The target is the alkane oxidation protein activator PraB from Rhodanobacteraceae.

Target sequence, possibly one domain of the protein: MNGKNVLRLAASLLMIGSIHAHATKIGPAGSPFSATGTMVMRASGAAPTCNVTLSGVVLPDGSQAVINSVSVSGGLLCGNAKVKGLPWSIQAISPWSAFINGVAFDVPPFSRCGPATVNAQWNNNTNTLSVVRQPLGGNCTMETLSISPNPAFIFSDNVPAAATP

Starting binder, a nanobody numbered sequentially along the chain shown: QVQLVESGGGLVQAGGSLRLSCAASGFIGSIKIVYWYRQAPGKEREWVAAISMTKPEDEYADSVKGRFTISRDNAKNTVYLQMNSLKPEDTAVYYCYVKNRGSYWGQGTQVTVSA

Predicted structure:
């Protein structure tokens, strides 16, 4: 094998080597949570800044944070959006990244946003899940998201089990 | 029978002004928020402004901030859109919208701004 082929194979093995590690988990496992912050969503020619609260539970195995409730409030346009497609979920991809799966909104009159998977950044030090400019479909864009769960989340490959006998 | 009726559209030269009205009737319960939307030929309908009927709150699309002013007269159940410094890009059919147990649109009023 030439050096480039070995390097490509080694890069593929590094991706496969990530499979050898346990999947990144969200702690505290089994815990109910409430994540609050702000969102800017572009739809129907508007991009208001809204307060957002996501509530749910981290699964007992820490594989996902299931979002059972989303509320959007703030300015006049924020009450017009209807949250769709619950439950959503947060899936840790690495200690610093996540997907938010199933994101969907109806924004009258025109926009059926999502369902979409949104790429998010995670920061253990600031306890913040953030999004920058993610398409939702339906000519909708999540321009920003910045939310912080309570209790705080820890993304790690070594998240302890929710319960020990 | 719920109705929203827009009026006040017309033809105006760039830099001119128009005042639109949206009169609401037949709603069960109080109207909380009235929205103005517009639709230019070949484009999707877009939001322009909103006003609370119960609080001193209003909001504007960035494209109209500083040029348009939304106001209300609760005794008449009517909302106004004062449009100043009009541009050709403001040419559209203007609709008022209320969400109140359902979604309600007016018939629209044409605004045409010539260069």
């Amino acid at each position: 094998m030439n050096g480039k082929n070995v390097l490509r194979l080694a890069a593929s093995l590094l991706m496969i080597g990530s499979i050898h590690a346990h999947a990144t988990k969200i702690g505290p496992a089994g815990s109910p949570f409430s994540a609050t912050g702000t969102m800017v969503m572009r739809a129907s020619g508007a991009a208001p800044t809204c307060n957002v609260t996501l509530s749910g539970v981290v699964l007992p195995d820490g594989s996902q944070a299931v979002i059972n409730s989303v509320s959007v409030s703030g300015g006049l346009l924020c009450g017009n959006a209807k949250v769709k497609g619950l439950p959503w979920s947060i899936q840790a991809i690495s200690p610093w990244s996540a997907f938010i799966n199933g994101v969907a909104f109806d924004v009258p009159p025109f926009s059926r946003c999502g369902p979409a998977t949104v790429n998010a950044q995670w920061n253990n030090n600031t306890n913040t899940l953030s999004v920058v400019r993610q398409p939702l479909g339906g000519n909708c864009t999540m321009e920003t998201l910045s939310i912080s769960p309570n209790p705080a989340f820890i993304f790690s490959d070594n998240v302890p089990a929710a319960a020990t006998p | 029978q719920v109705q929203l009726v827009e009026s006040g559209g017309g033809l105006v030269q760039a830099g001119g002004s128009l005042r639109l009205s949206c009169a609401a009737s037949g709603f069960i319960g109080s109207i909380k928020i009235v929205y103005w939307y517009r639709q230019a030929p070949g484009k999707e309908r877009e939001w322009v402004a909103a006003i609370s009927m119960t609080k001193p709150e209003d909001e504007y699309a960035d494209s109209v901030k500083g040029r348009f002013t939304i106001s209300r007269d609760n005794a008449k159940n009517t909302v106004y859109l004062q449009m100043n410094s009009l541009k050709p890009e403001d040419t559209a059919v203007y609709y008022c919208y209320v969400k109140n147990r359902g979604s309600y649109w007016g018939q629209g009023t044409q605004v045409t701004v010539s260069a």

Everything here is computed, structures and outcomes alike: each label reflects how a prediction model scores the interface, and no assay stands behind it.

## Design 1: A50S, S52G, E57S

Made on the starting nanobody, this set of CDR2 substitutions is strongly disfavored by the calculation, so the parent stays. In the parent, binder A50 and E57 both rest against target L76, with S52 at the edge of the same residue. The model finds no dependable placement for the variant, so its new contacts can't be read. One possible reason is that serine at 50 puts a polar group against a greasy leucine, but the three changes are not separated.

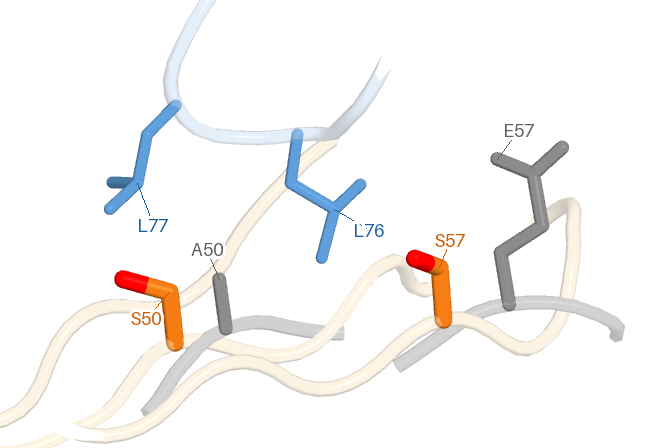
Binder substitutions A50S and E57S near target L76 and L77, with the old side chains in gray, the new ones in orange and the target's residues in blue. In every panel, a dashed line is a polar contact in that particular model; the text goes by what most predictions agree on, which may be fewer bonds.

## Design 2: I33V, D58T, K99Y, R101G

This combination of one CDR1, one CDR2 and two CDR3 substitutions is predicted to improve binding by a large margin, and it becomes the parent. Binder K99 only grazes target N80, whereas Y99 lies against both N80 and P108. V33 keeps the contact with L76 that I33 makes, T58 stays at the margin of L76, and position 101 has no steady contact either way. Nearby, binder Y97 now also reaches P109. A broad aromatic ring at 99 plausibly suits the proline better than a charged lysine, though the gain belongs to the set as a whole.

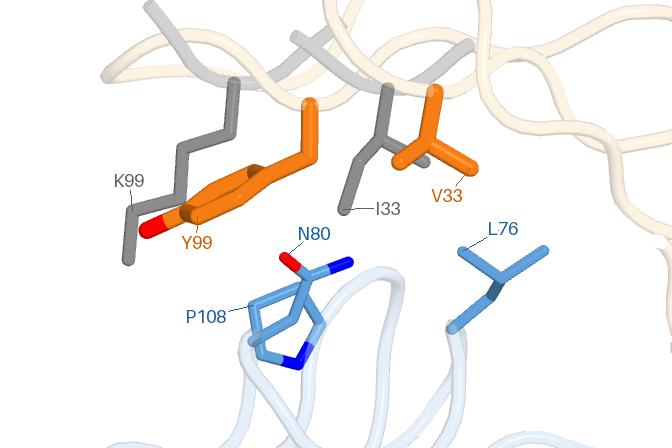
Binder substitutions K99Y and I33V with target L76, N80 and P108.

## Design 3: G102R

A single CDR3 substitution on the new parent, G102R is expected to enhance affinity, and it is carried forward. Neither the glycine nor the arginine holds a steady contact with the target, and no other contact changes. The modelled contacts therefore don't explain the gain.

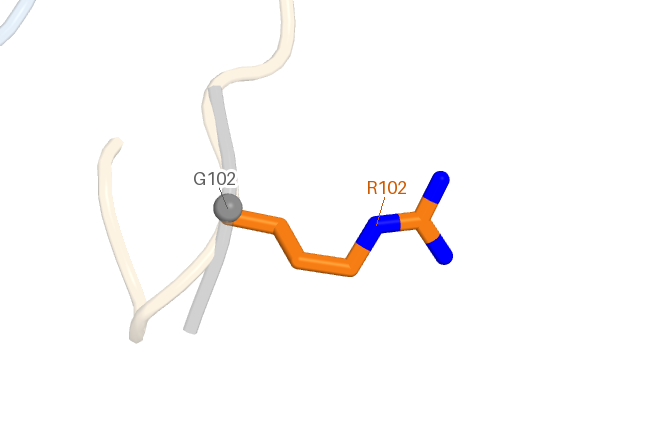
Binder substitution G102R, with no target residue close enough to be drawn.

## Design 4: E57K, T58D, Y99P, N100E

Two substitutions in CDR2 and two in CDR3 are together predicted to be strongly deleterious, and the parent is kept. Binder K57 still lies on target L76 and adds a side-chain H-bond to the backbone of G74. D58 stays at the edge of L76, and residue 100 touches nothing steadily before or after. At 99, proline keeps N80 but gives up P108, and framework residue E44 loses its H-bond to target N139. The loss of the tyrosine ring at 99 may contribute, but the four changes can't be told apart here.

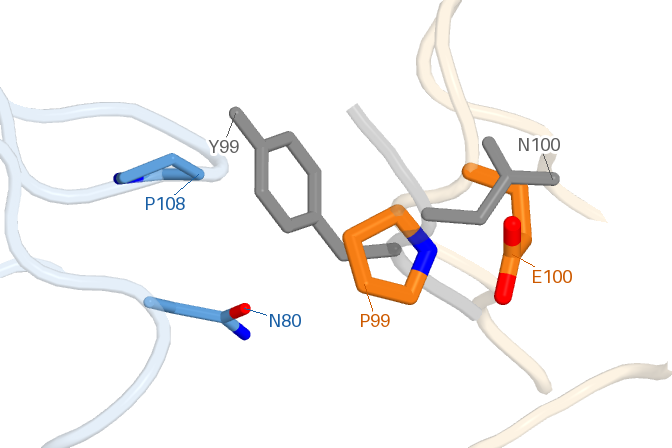
Binder substitutions Y99P and N100E beside target N80 and P108.

## Design 5: V33W, E59D, Y97L

With one substitution in each CDR, this variant is heavily disfavored by the calculation, and the parent stands. In the parent, binder V33 sits against target L76, and E59 contacts G75 and L76 while its side chain H-bonds to the L76 backbone. Y97 covers P109. The variant has no pose the model trusts, so the fate of these contacts is unknown. Tryptophan is much bulkier than valine, which could be a poor fit at 33, but any of the three may be responsible.

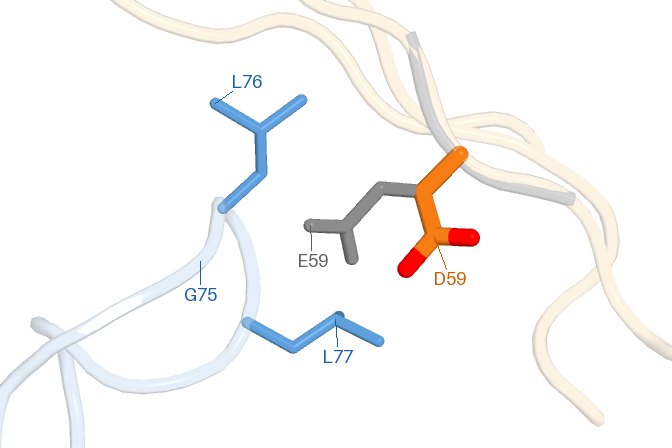
Binder substitution E59D, laid onto the earlier design's pose, with target G75, L76 and L77.

## Design 6: S103N

This lone CDR3 substitution is predicted to be neutral, so the parent does not change. Binder S103 just reaches target P109. N103 lies against that proline and its side chain forms an H-bond to the P109 backbone. Asparagine is larger than serine and still polar and uncharged, which fits the added contact, yet the calculation gives no clear credit for it.

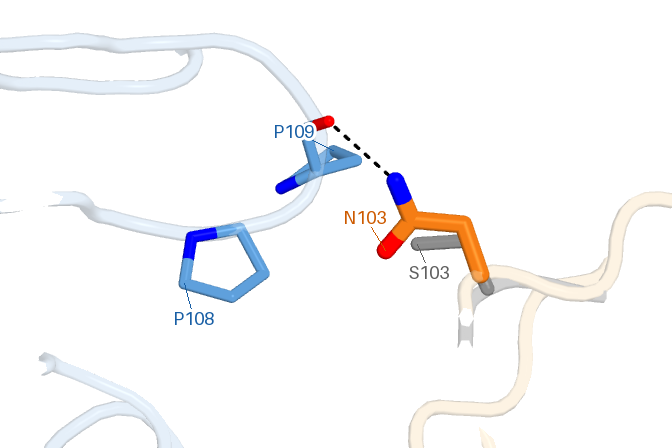
Binder substitution S103N beside target P108 and P109.

## Design 7: Y97M

Changing only CDR3 residue 97 is predicted to impair binding severely, and the parent is retained. Binder Y97 rests on target P109; with methionine there, the model no longer settles on a reliable interface. Because this is a single substitution, the drop can be assigned to it. Methionine is nonpolar but has no aromatic ring, which suggests that the ring is what matters against the proline.

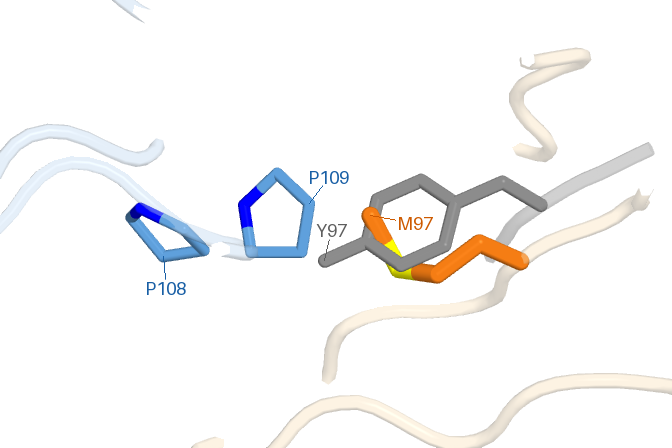
Binder substitution Y97M with target P108 and P109.

## Design 8: Y35E, Y99F, S103N

This trio, one substitution in CDR1 and two in CDR3, is expected to reduce affinity greatly, leaving the parent in place. Binder Y35 H-bonds through its side chain to both the L76 backbone and target N80, and lies on L77. E35 keeps only L77. F99 holds P108 but loses N80, and N103 contacts P109. Elsewhere, E59 also loses its H-bond to the L76 backbone. S103N alone is neutral, so the trouble more likely involves 35, 99 or both; a negative charge against L77 is one plausible cost.

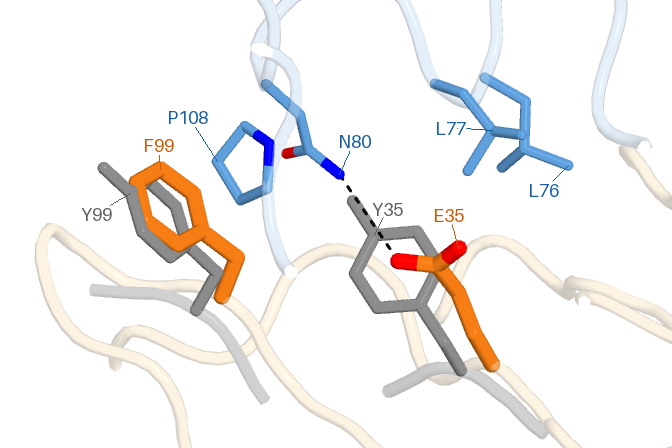
Binder substitutions Y35E and Y99F among target L76, L77, N80 and P108.

## Design 9: Y35T

Tested by itself, this CDR1 substitution is predicted to be strongly deleterious, and the parent remains. The modelled Y35 bonds to the L76 backbone and to target N80 while covering L77. T35 only skims L77 and makes neither H-bond. Threonine has a hydroxyl too, but it is far smaller and not aromatic, so it probably can't replace what tyrosine does here.

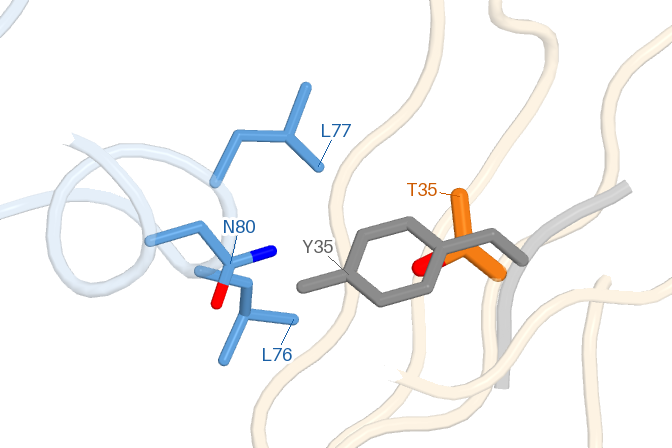
Binder substitution Y35T with target L76, L77 and N80.

## Design 10: I28T, T58D, Y99K

The calculation strongly disfavors this combination of CDR1, CDR2 and CDR3 substitutions, and the parent is not replaced. Binder residue 28 has no steady contact in either form, and 58 stays marginal to target L76. Y99 spans N80 and P108, while K99 merely brushes N80. V33 also loses its contact with L76. Swapping an aromatic ring for a flexible charged chain at 99 is a likely part of the loss, though T58D and I28T are not ruled out.

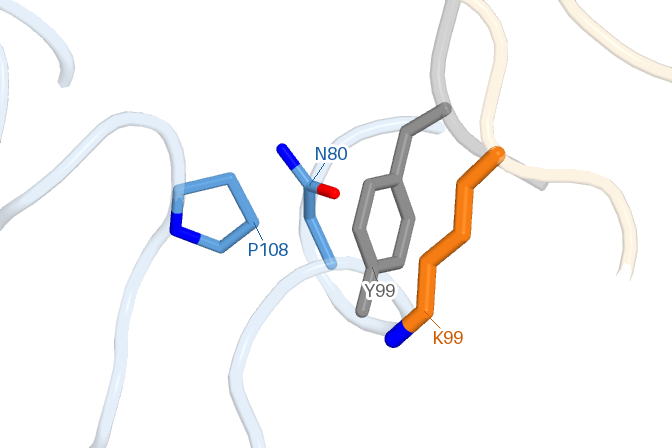
Binder substitution Y99K near target N80 and P108.

## Design 11: Y35G, I51A, E57D, Y99P

These four substitutions, spread over all three CDRs, are predicted to impair binding by a wide margin, so the parent holds. They replace binder Y35, with its contacts to target L76, L77 and N80; I51, at the fringe of L76; E57, lying on L76; and Y99, on N80 and P108. The interface is not modelled with confidence. Removing two large aromatic side chains at once probably costs a good deal of contact surface, but no single change can be blamed.

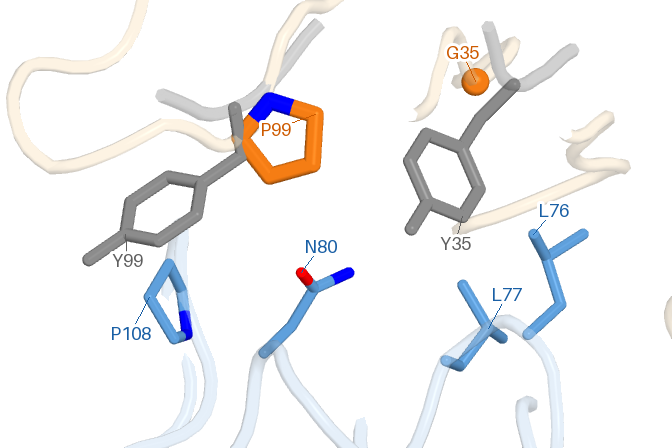
Binder substitutions Y99P and Y35G with target L76, L77, N80 and P108.

## Design 12: Y35H, I51N, E59P, Y97L

Another set touching every CDR, this one is expected to reduce affinity sharply, and the parent is unchanged. It alters the H-bonding residues Y35 and E59 along with I51, near target L76, and Y97, on P109. No trustworthy placement emerges for the variant. Proline at 59 has no side-chain group that could replace glutamate's H-bond to the L76 backbone, which may be one cost among several.

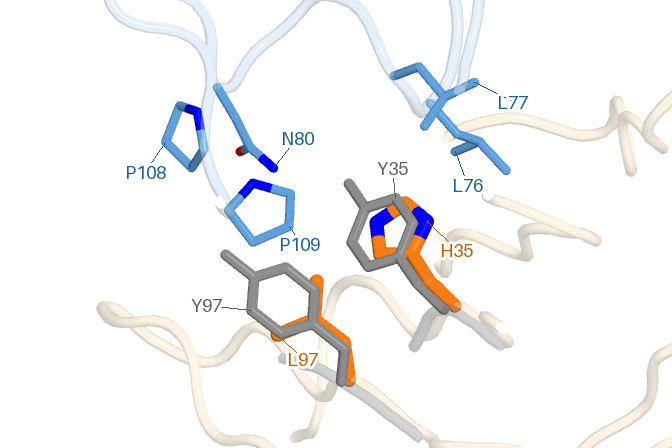
Binder substitutions Y35H and Y97L, laid onto the earlier design's pose, with target L76, L77, N80, P108 and P109.

## Design 13: S103E

This single CDR3 substitution is predicted to be deleterious, plainly though not drastically, and the parent stays. Binder E103 makes more contact with target P109 than S103 does, so contact alone doesn't account for the result. Asparagine, similar in size but uncharged, is neutral here, which hints that the negative charge is unwelcome beside the proline.

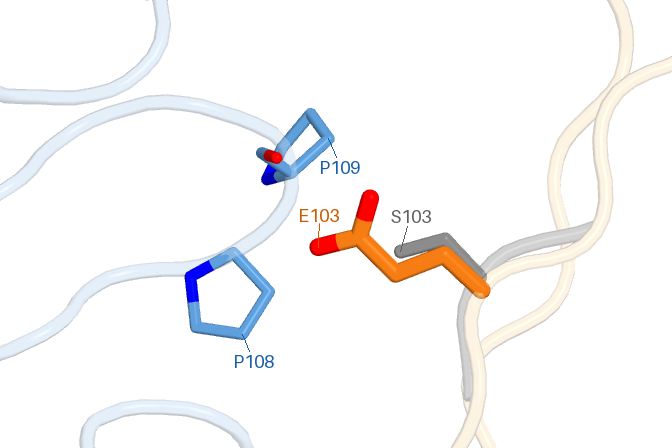
Binder substitution S103E next to target P108 and P109.

## Design 14: K55T, E57K, N100Q

Two CDR2 substitutions and one in CDR3 come out as predicted neutral, and the parent is kept. Binder K57 lies on target L76 as E57 does, while 55 and 100 have no steady contact in either form. The contact at 57 seems not to depend on the sign of the charge, perhaps because the longer part of either side chain can cover the leucine.

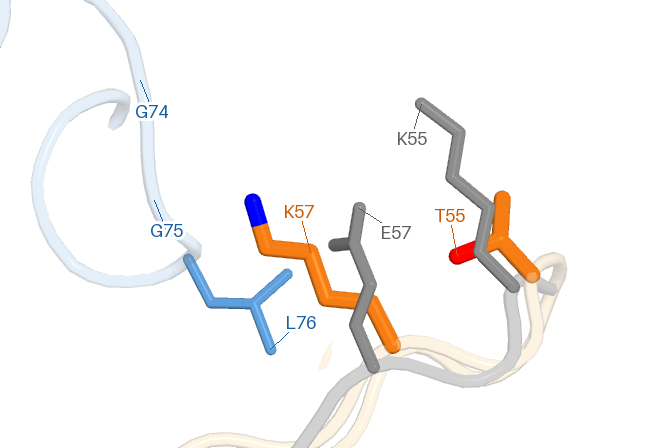
Binder substitutions E57K and K55T with target G74, G75 and L76.

## Design 15: A50R, T58V, Y97L, S103G

Two substitutions in CDR2 and two in CDR3 are together strongly disfavored by the calculation, so the parent is retained. Binder A50 lies on target L76 with T58 at its margin, Y97 rests on P109, and S103 just reaches that proline. The model gives no firm pose for the variant. Arginine at 50 brings both bulk and charge to a spot held by a small alanine, a plausible problem, but losing the ring at 97 is another.

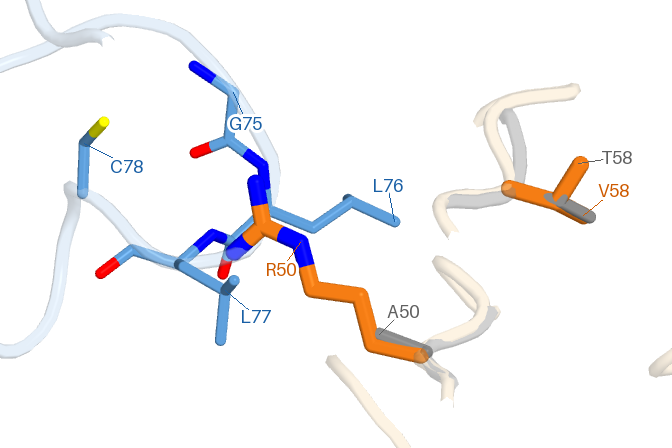
Binder substitutions A50R and T58V, laid onto the earlier design's pose, with target G75, L76, L77 and C78.

## Design 16: G29F, E57T, S103N

Drawing on all three CDRs, this combination is predicted to be beneficial and becomes the parent. Binder T57 keeps the contact with target L76, and N103 lies on P109 with a side-chain H-bond to its backbone. F29, like G29, has no steady contact. Since S103N alone is neutral, the gain presumably needs G29F, E57T or the combination, and the contacts don't say which.

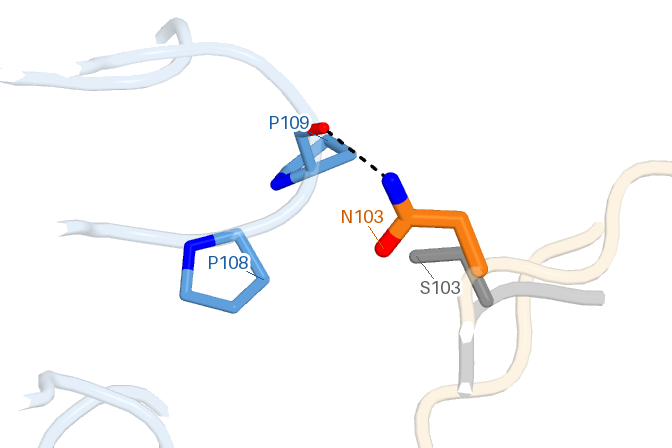
Binder substitution S103N with target P108 and P109.

## Design 17: E59Y

This single CDR2 substitution is predicted to impair binding severely, and the parent stands. Binder E59 touches target G75 and L76 and H-bonds through its side chain to the L76 backbone. With tyrosine, no confident interface is modelled. Tyrosine is bulkier and lacks the carboxylate, so it probably can't take over glutamate's role.

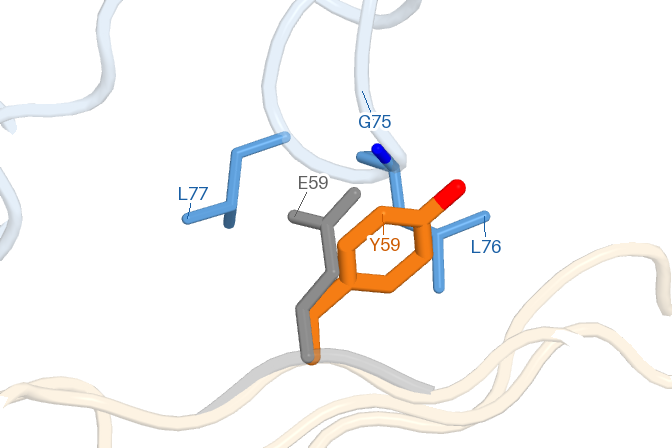
Binder substitution E59Y, laid onto the earlier design's pose, with target G75, L76 and L77.

## Best design

Design 16 is the best overall, predicted to bind far better than the starting nanobody: QVQLVESGGGLVQAGGSLRLSCAASGFIFSIKVVYWYRQAPGKEREWVAAISMTKPTTEYADSVKGRFTISRDNAKNTVYLQMNSLKPEDTAVYYCYVYNGRNYWGQGTQVTVSA

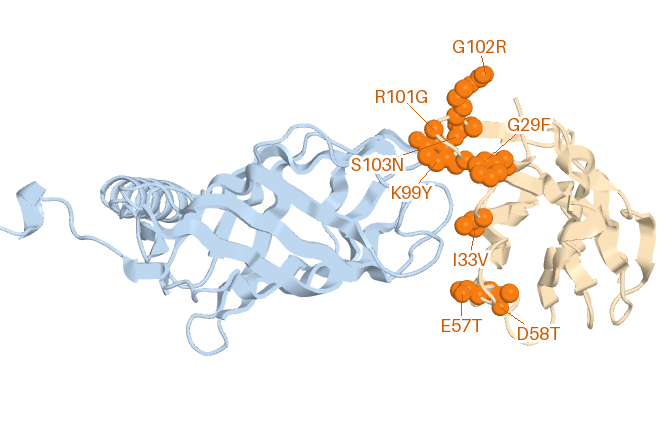
The whole final complex, with the target in pale blue, the binder in pale orange and the side chains that differ from the start as orange spheres.

## What this target wants from a binder

The predictions favor aromatic side chains over the target's L77, N80, P108 and P109. Tyrosine at 35 and at 97 is the clearest case, since a single substitution at either is enough for a large predicted loss. Tyrosine at 99 also looks valuable, but lysine, proline and phenylalanine there are tested only alongside other changes.

Around L76, the predictions favor keeping glutamate at 59, where tyrosine alone fails and aspartate and proline fail in company. A small nonpolar residue suits 50 and 33, with less certainty. Position 57 is more forgiving: lysine and threonine both appear in designs that hold up.

At 103, a neutral polar side chain is the safer choice, and glutamate is best avoided. Arginine at 102 helps for reasons the contacts don't show, a reminder that a useful substitution need not touch the target.